Scientist: How does the starting design sit on its target, a metal-sulfur cluster assembly factor from Actinomycetes?

Target: MTVLMADVLDALREVIDPDLGVNVVDLGFVRDIDLDSSPVVLTMTLTSPACPLTGVMEDQMTAALAGMLTGYEVRWVFRPAWSPALISAEGRNQLAAIGFRL

Starting minibinder: PSVKERKRELKEEMLDAIDFAAEEQGIPDPELVRDVVKEYVDGVLAKAGDDLLKALNDLRKYFFKLMIYLNR

The predicted pose of the binder on its target:
């Protein structure tokens, strides 16, 4: 069965950073989606080392990707570094609403 | 590892992360930024008990805000 990149990204928009209330795609946390590997590899960027929330977000990914992907691997990387420049316009709007000046 | 050792490891990880981010993003005065971060991390860890979960959450929120501020 063919899984499209756009479908995976749409599903990942259901995954919410529990501190910020903004989805991981709009925050710029999704670095790479390798649909050609076995298992499929989703590379996510960390905003800080030793992030305590990766498990919570991975649980949400499992729910969001159910029936679309099986047997995928999630990689959390700090390098290359996350940057606020990766935040989408919608992510910036939502962060501004909770007090961030971007 | 003991809580004391885990606190030391966490501090080192936080400082290495800010050094790397400062270099990659070209943040001015990286030594000053590092000193500011070190002071904040020391304060958070000094107040932390044996369960570091709250300290980790506080440091994550701090680092996120700092990166936004430095890239304004």
């Amino acid at each position: 069965m063919t899984v499209l990149m756009a479908d995976v990204l749409d599903a990942l928009r259901e995954v919410i950073d529990p501190d910020l209330g903004v989805n991981v795609v709009d925050l710029g946390f999704v670095r790479d989606i390798d649909l050609d590997s076995s298992p499929v590899v989703l590379t996510m960027t960390l905003t800080s080392p030793a992030c305590p929330l990766t498990g919570v977000m991975e649980d949400q990914m499992t729910a969001a990707l159910a029936g679309m992907l099986t047997g995928y691997e999630v990689r959390w990387v700090f390098r290359p570094a996350w940057s606020p420049a990766l935040i989408s316009a919608e992510g910036r709007n939502q962060l501004a609403a909770i007090g961030f000046r971007l | 590892p003991s809580v004391k050792e885990r606190k030391r490891e966490l501090k080192e990880e936080m400082l290495d992360a800010i050094d790397f981010a400062a270099e990659e993003q070209g943040i001015p005065d990286p030594e000053l930024v590092r000193d500011v971060v070190k002071e904040y991390v020391d304060g958070v860890l000094a107040k932390a008990g044996d369960d570091l979960l709250k300290a980790l959450n506080d440091l994550r929120k701090y680092f996120f805000k700092l990166m936004i501020y430095l890239n304004r």

Colleague: Its first helix lies against the target's Pro49 and the stretch from Phe78 to Ala81. On its third helix, Arg60 pairs with the target's Asp17 and Asp19, while Phe64 rests among the target's Leu20, Trp82, Leu95 and Phe100. All structures and binding outcomes here are computed, not measured.

Scientist: What does L53A do? The binder's Leu53 only grazes the target's Pro52.

Colleague: It is predicted to weaken binding, and no reliable pose emerges. So faint a contact hardly explains that; leucine may instead support the binder's own fold.

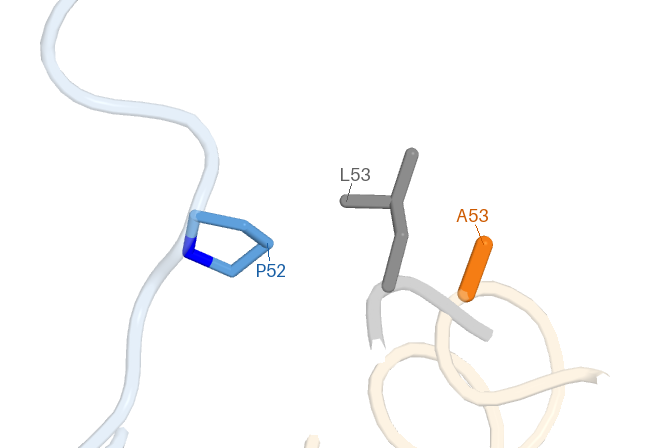
L53A near the target's Pro52, with the old side chain gray, the new one orange and target residues blue. Here and below, any dashes link polar atoms that lie close in one sampled model; some don't hold up in repeat predictions, and the text doesn't count them.

Scientist: What about E13F/F20W/L56R? On the target, Glu13 touches Pro49, Phe20 touches Arg79 and Ala81, and Leu56 touches Pro52.

Colleague: The predicted effect is strongly positive, and this mutant becomes the parent. The pose shifts. Phe13 covers the target's Ala50, Cys51 and Pro52, while Trp20 lies against Ser48, Pro49, Phe78 and Arg79 and hydrogen-bonds to the Phe78 backbone. The binder's Arg56 and Glu24 form salt bridges to the target's Asp19 and Arg79, respectively. Aromatic packing and charge pairing probably help, but no substitution can be credited alone.

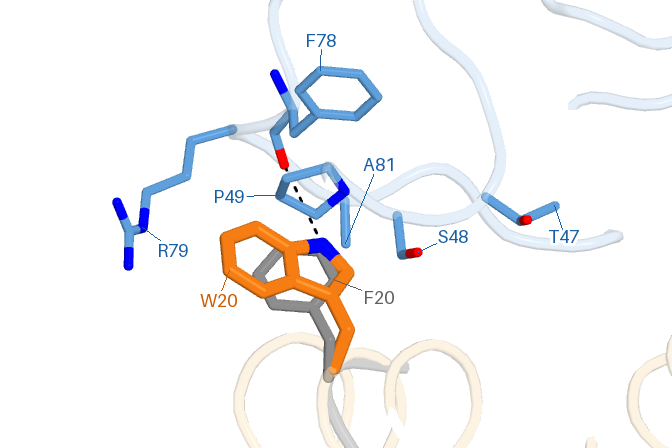
F20W, with the old binder laid onto the new pose, beside the target's Ser48, Pro49, Phe78 and Arg79.

Scientist: And W20E, replacing that tryptophan against the target's Pro49 and Phe78?

Colleague: It is predicted to bind far worse, with no dependable placement. Glutamate probably cannot replace a broad ring on this largely nonpolar patch.

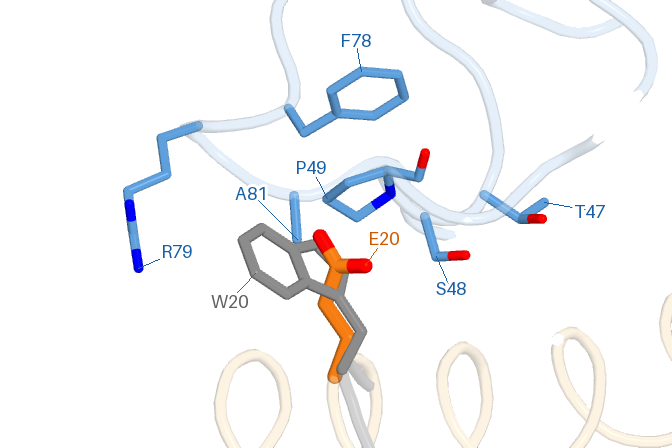
W20E, laid onto the parent's pose, near the target's Ser48, Pro49 and Phe78.

Scientist: Take D16T/E24R/I68F. Asp16 touches the target's Ala50, Glu24 pairs with its Arg79, and Ile68 meets its Ile87, Phe100 and Leu102.

Colleague: Predicted binding weakens sharply, and the pose is uncertain. Arg24 would face a like charge and Phe68 adds bulk, though their effects cannot be separated from that of Thr16.

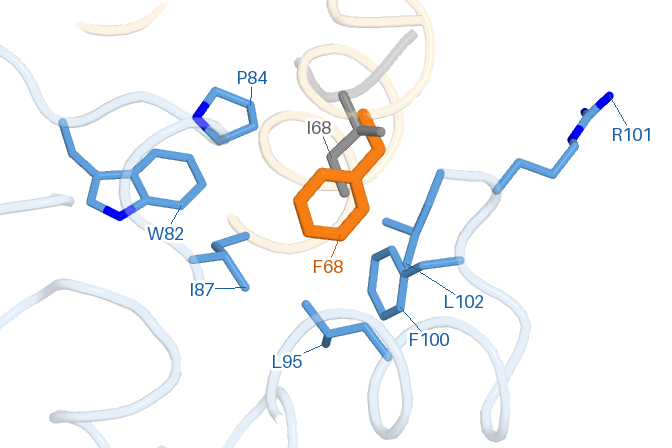
I68F among the target's Pro84, Ile87, Phe100 and Leu102.

Scientist: How does E24P/F63A/F64R fare? Besides Glu24's salt bridge, it changes Phe63, on the target's Thr47, and Phe64, against its Leu20, Phe29, Trp82 and Phe100.

Colleague: It is predicted to be highly deleterious, leaving no trustworthy pose. Proline can disrupt a helix, alanine removes packing surface, and arginine brings charge into a hydrophobic pocket. Any could contribute.

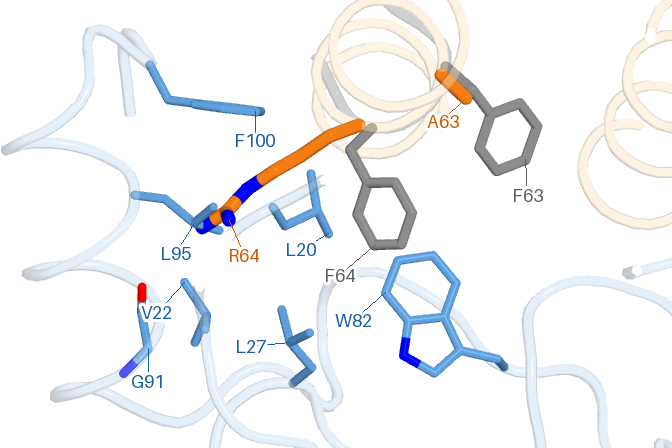
F64R and F63A, laid onto the parent's pose, near the target's Leu20, Trp82 and Phe100.

Scientist: What happens with L53G? In this parent, the binder's Leu53 just brushes the target's Asp19.

Colleague: The predicted effect is strongly negative. Gly53 makes no lasting target contact, and the binder's Asp16 and Trp20 lose touch with the target's Ala50 and Arg79, respectively. Like alanine, glycine may deprive the fold of support, and it also tends to loosen helices.

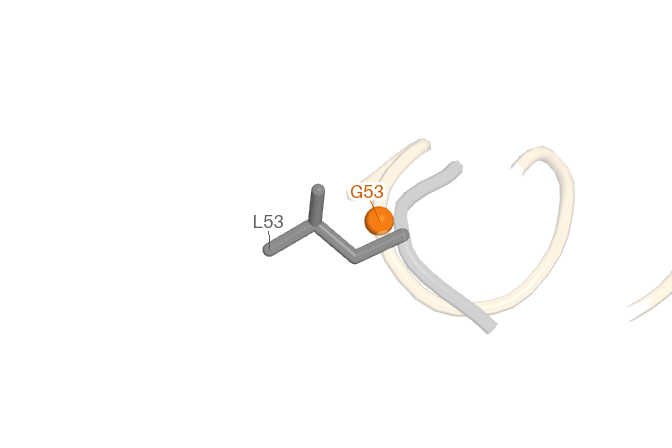
L53G, with no target residue close enough to be drawn.

Scientist: And R60E? Arg60 bridges the target's Asp17 and Asp19 and leans on the target's Leu53.

Colleague: That is predicted to weaken binding greatly, and no clear pose survives. Reversing the charge presumably turns attraction to the aspartates into repulsion.

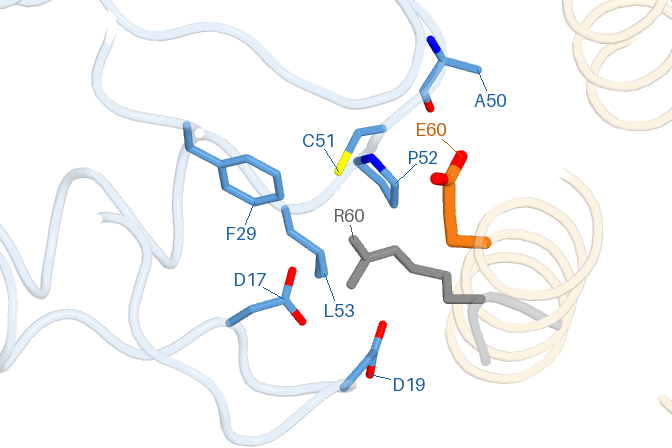
R60E near the target's Asp17, Asp19 and Leu53.

Scientist: Consider L53N/R56Y/F63T. The binder's Leu53 skims the target's Asp19, Arg56 pairs with that aspartate, and Phe63 contacts the target's Thr47.

Colleague: This mutant is predicted to bind much worse and cannot be placed reliably. It gives up a positive charge and hydrophobic bulk together, so the cause is unresolved.

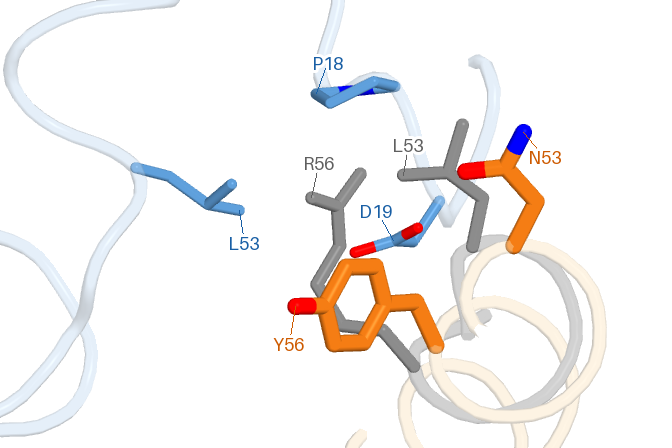
R56Y and L53N, laid onto the parent's pose, near the target's Pro18, Asp19 and Leu53.

Scientist: What of F64V? Phe64 reaches the target's Leu20, Phe29, Thr47, Trp82 and Phe100.

Colleague: The substitution is predicted to be deleterious. Val64 retains Leu20, Trp82 and Phe100 but misses Phe29 and Thr47, although the binder's Arg60 gains a hydrogen bond to Thr47. Valine is probably too small to fill the pocket.

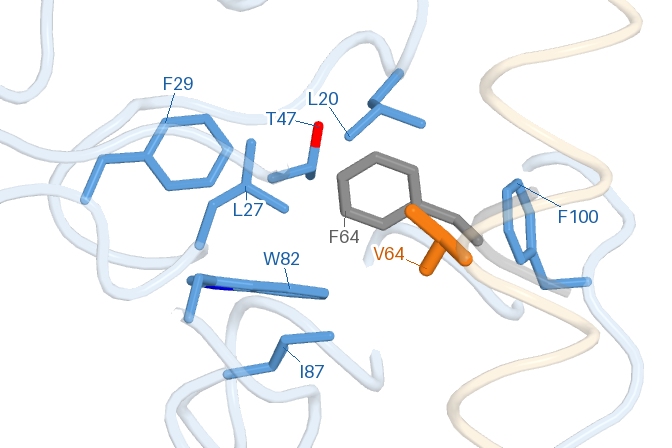
F64V among the target's Leu20, Phe29, Thr47, Trp82 and Phe100.

Scientist: And D16E/R56Q/I68F? On the target, Asp16 meets Ala50, Arg56 meets Asp19 and Leu53, and Ile68 meets Ile87, Phe100 and Leu102.

Colleague: Predicted binding falls steeply, with no credible pose. Glutamine cannot keep the salt bridge, but the other substitutions may also cost something.

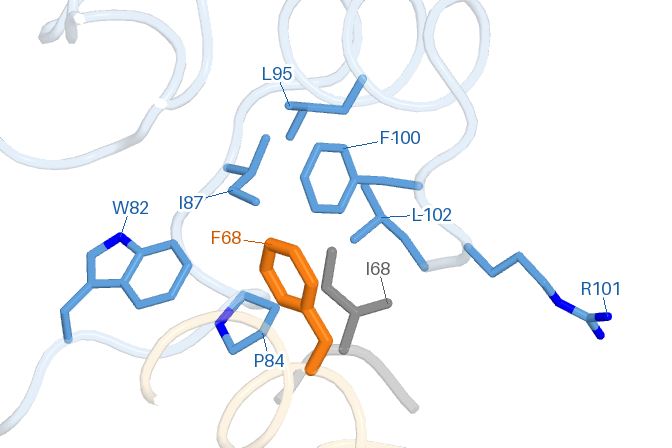
I68F beside the target's Trp82, Ile87, Phe100 and Leu102.

Scientist: What does R56S do alone, at that contact with the target's Asp19 and Leu53?

Colleague: It is predicted to be very deleterious, again without a settled pose. This isolates position 56 and suggests that arginine's reach and charge matter beside the acidic loop.

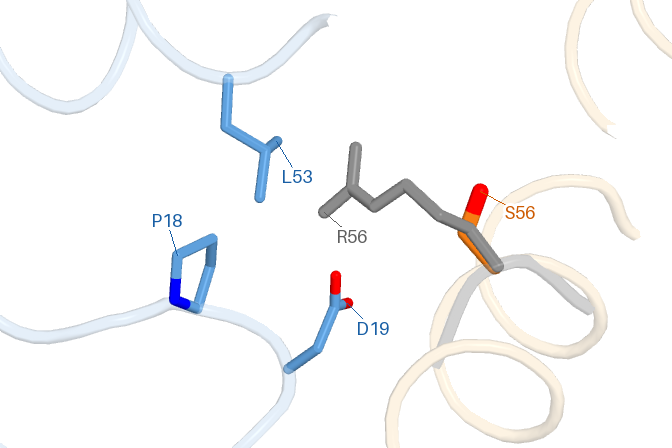
R56S, laid onto the parent's pose, near the target's Pro18, Asp19 and Leu53.

Scientist: How about K65Q? Lys65 rests on the target's Phe100.

Colleague: It is predicted to strengthen binding and becomes the parent. Gln65 keeps Phe100 and adds the target's Arg101, hydrogen-bonding to its backbone. A neutral amide may suit that positively charged neighbor better than lysine does.

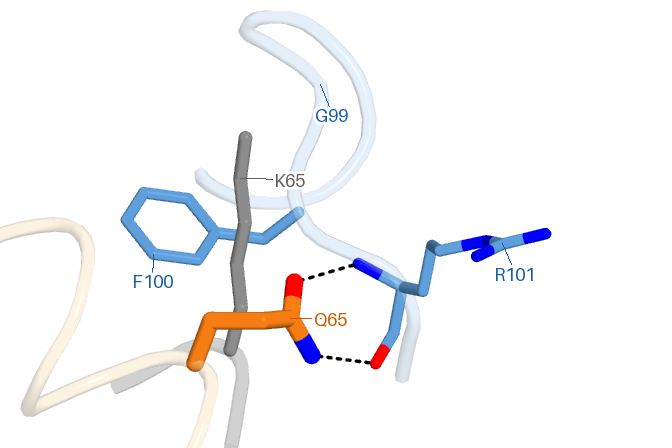
K65Q beside the target's Gly99, Phe100 and Arg101.

Scientist: Take W20E/L53E/F64R. Trp20 lies on the target's Pro49 and Phe78, the binder's Leu53 has no persistent partner, and Phe64 fills the pocket by the target's Trp82.

Colleague: The predicted effect is heavily negative, and the placement is unreliable. Each substitution trades a hydrophobic side chain for a charge, and W20E was already very costly alone.

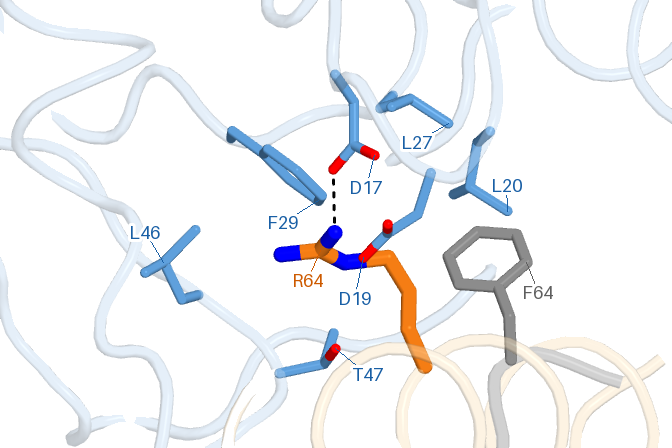
F64R near the target's Asp19, Leu20, Leu27 and Thr47.

Scientist: And E24F, where glutamate pairs with the target's Arg79?

Colleague: It is predicted to bind worse. Phe24 still lies against Arg79, but ring packing apparently does not repay the lost salt bridge.

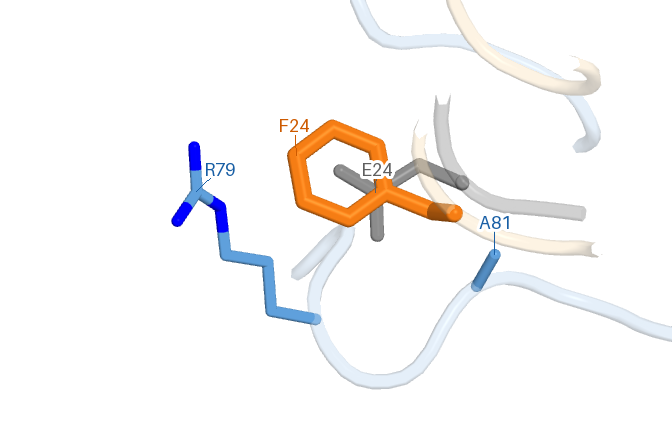
E24F beside the target's Arg79 and Ala81.

Scientist: What does A17S do? Ala17 lightly touches the target's Ser48 and Ala50.

Colleague: The change is predicted to be beneficial, giving a new parent. Ser17 hydrogen-bonds to Ser48, which the binder's Phe63 now also contacts. The hydroxyl seems to supply a polar partner with little added bulk.

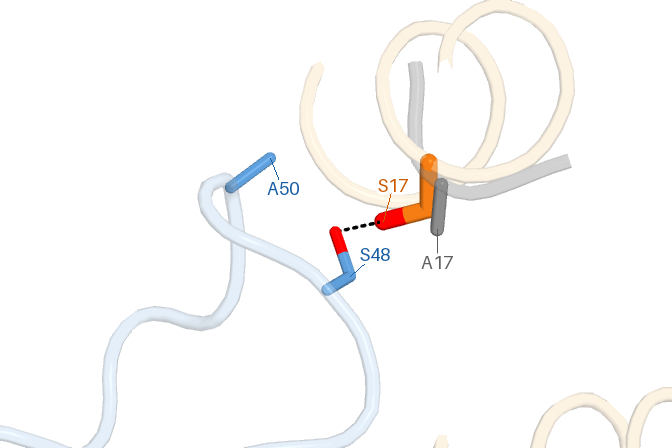
A17S beside the target's Ser48 and Ala50.

Scientist: And I68F by itself? Here Ile68 contacts the target's Leu102.

Colleague: It is predicted to weaken binding substantially. Phe68 touches the target's Pro84, Ile87, Leu95, Phe100 and Leu102, yet the binder's Arg60 loses the target's Cys51, and Phe63 loses its Ser48. The ring may nudge the helix out of place, so more local contact need not help.

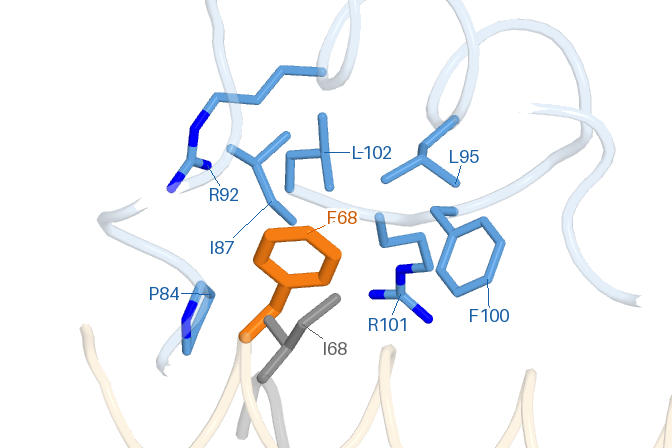
I68F among the target's Pro84, Ile87, Leu95, Phe100 and Leu102.

Scientist: What about Q25I? Gln25 sits against the target's Ala81.

Colleague: This mutant is predicted to bind better and becomes the parent. Ile25 scarcely reaches Ala81, so its own contact does not explain the gain. The binder's Met67 and Ile68 now meet the target's Trp82, suggesting an indirect adjustment.

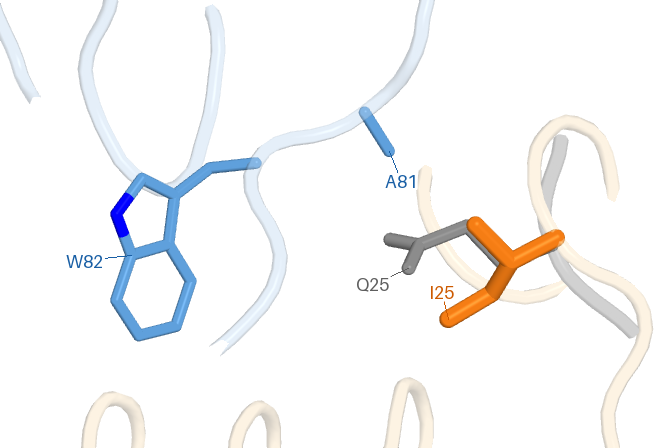
Q25I near the target's Ala81 and Trp82.

Scientist: And I25Q/N57K/I68W? Ile25 grazes the target's Ala81, Asn57 hydrogen-bonds to its Asp19 backbone, and Ile68 meets its Trp82, Pro84 and Leu102.

Colleague: Predicted binding is far weaker. Gln25 touches the target's Ser83, and Lys57 stays on Asp19 without the hydrogen bond. Trp68 reaches the target's Ile87 and Arg92 and bonds to its Leu102 backbone. The same Cys51 and Ser48 contacts vanish as with I68F, hinting at crowding, but all three substitutions could contribute.

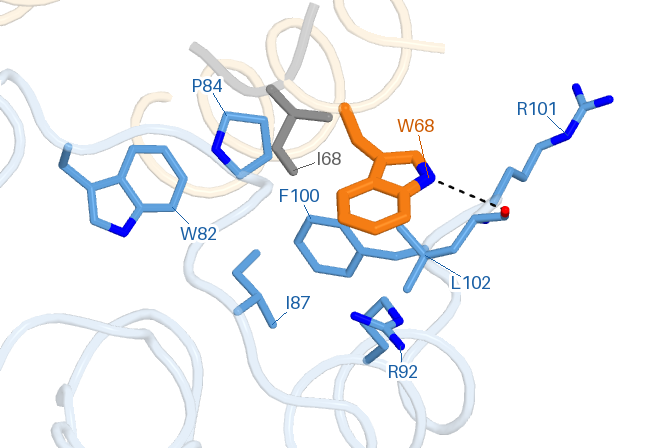
I68W among the target's Pro84, Ile87, Arg92 and Leu102.

Scientist: Which design comes out best overall?

Colleague: The one carrying E13F/A17S/F20W/Q25I/L56R/K65Q. It is predicted to bind far better than the start, with a confidently modelled interface.

Final design: PSVKERKRELKEFMLDSIDWAAEEIGIPDPELVRDVVKEYVDGVLAKAGDDLLKARNDLRKYFFQLMIYLNR

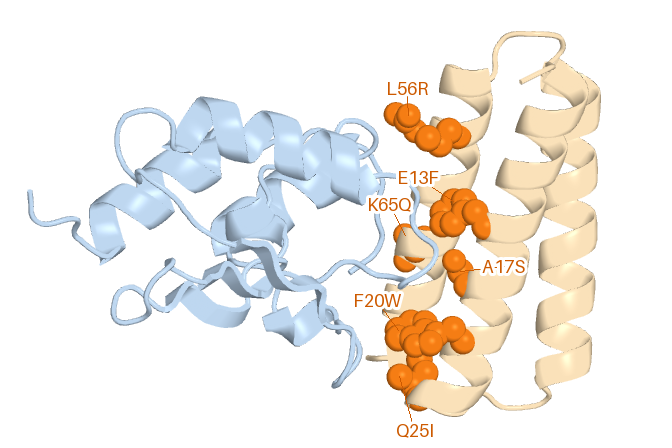
The final complex, with the target pale blue, the binder pale orange and side chains that differ from the start as orange spheres.

Scientist: So what does this target want from a binder?

Colleague: The predictions favor aromatic anchors at binder positions 20 and 64: tryptophan against the target's Pro49 and Phe78, and phenylalanine in its Leu20, Trp82 and Phe100 pocket. Phe13 covers the target's Ala50 to Pro52, though its contribution is never isolated. They also favor matched charges, with Arg56 and Arg60 facing the target's aspartates and Glu24 facing its Arg79. Neutral hydrogen-bonding side chains suit positions 17 and 65, opposite the target's Ser48 and Arg101 backbone. The binder's Ile25 and Leu53 are preferred despite little direct contact.

The predictions argue against charging the anchors, shrinking residues 53 or 64, removing or reversing the paired charges, and replacing Ile68 with a bulky aromatic.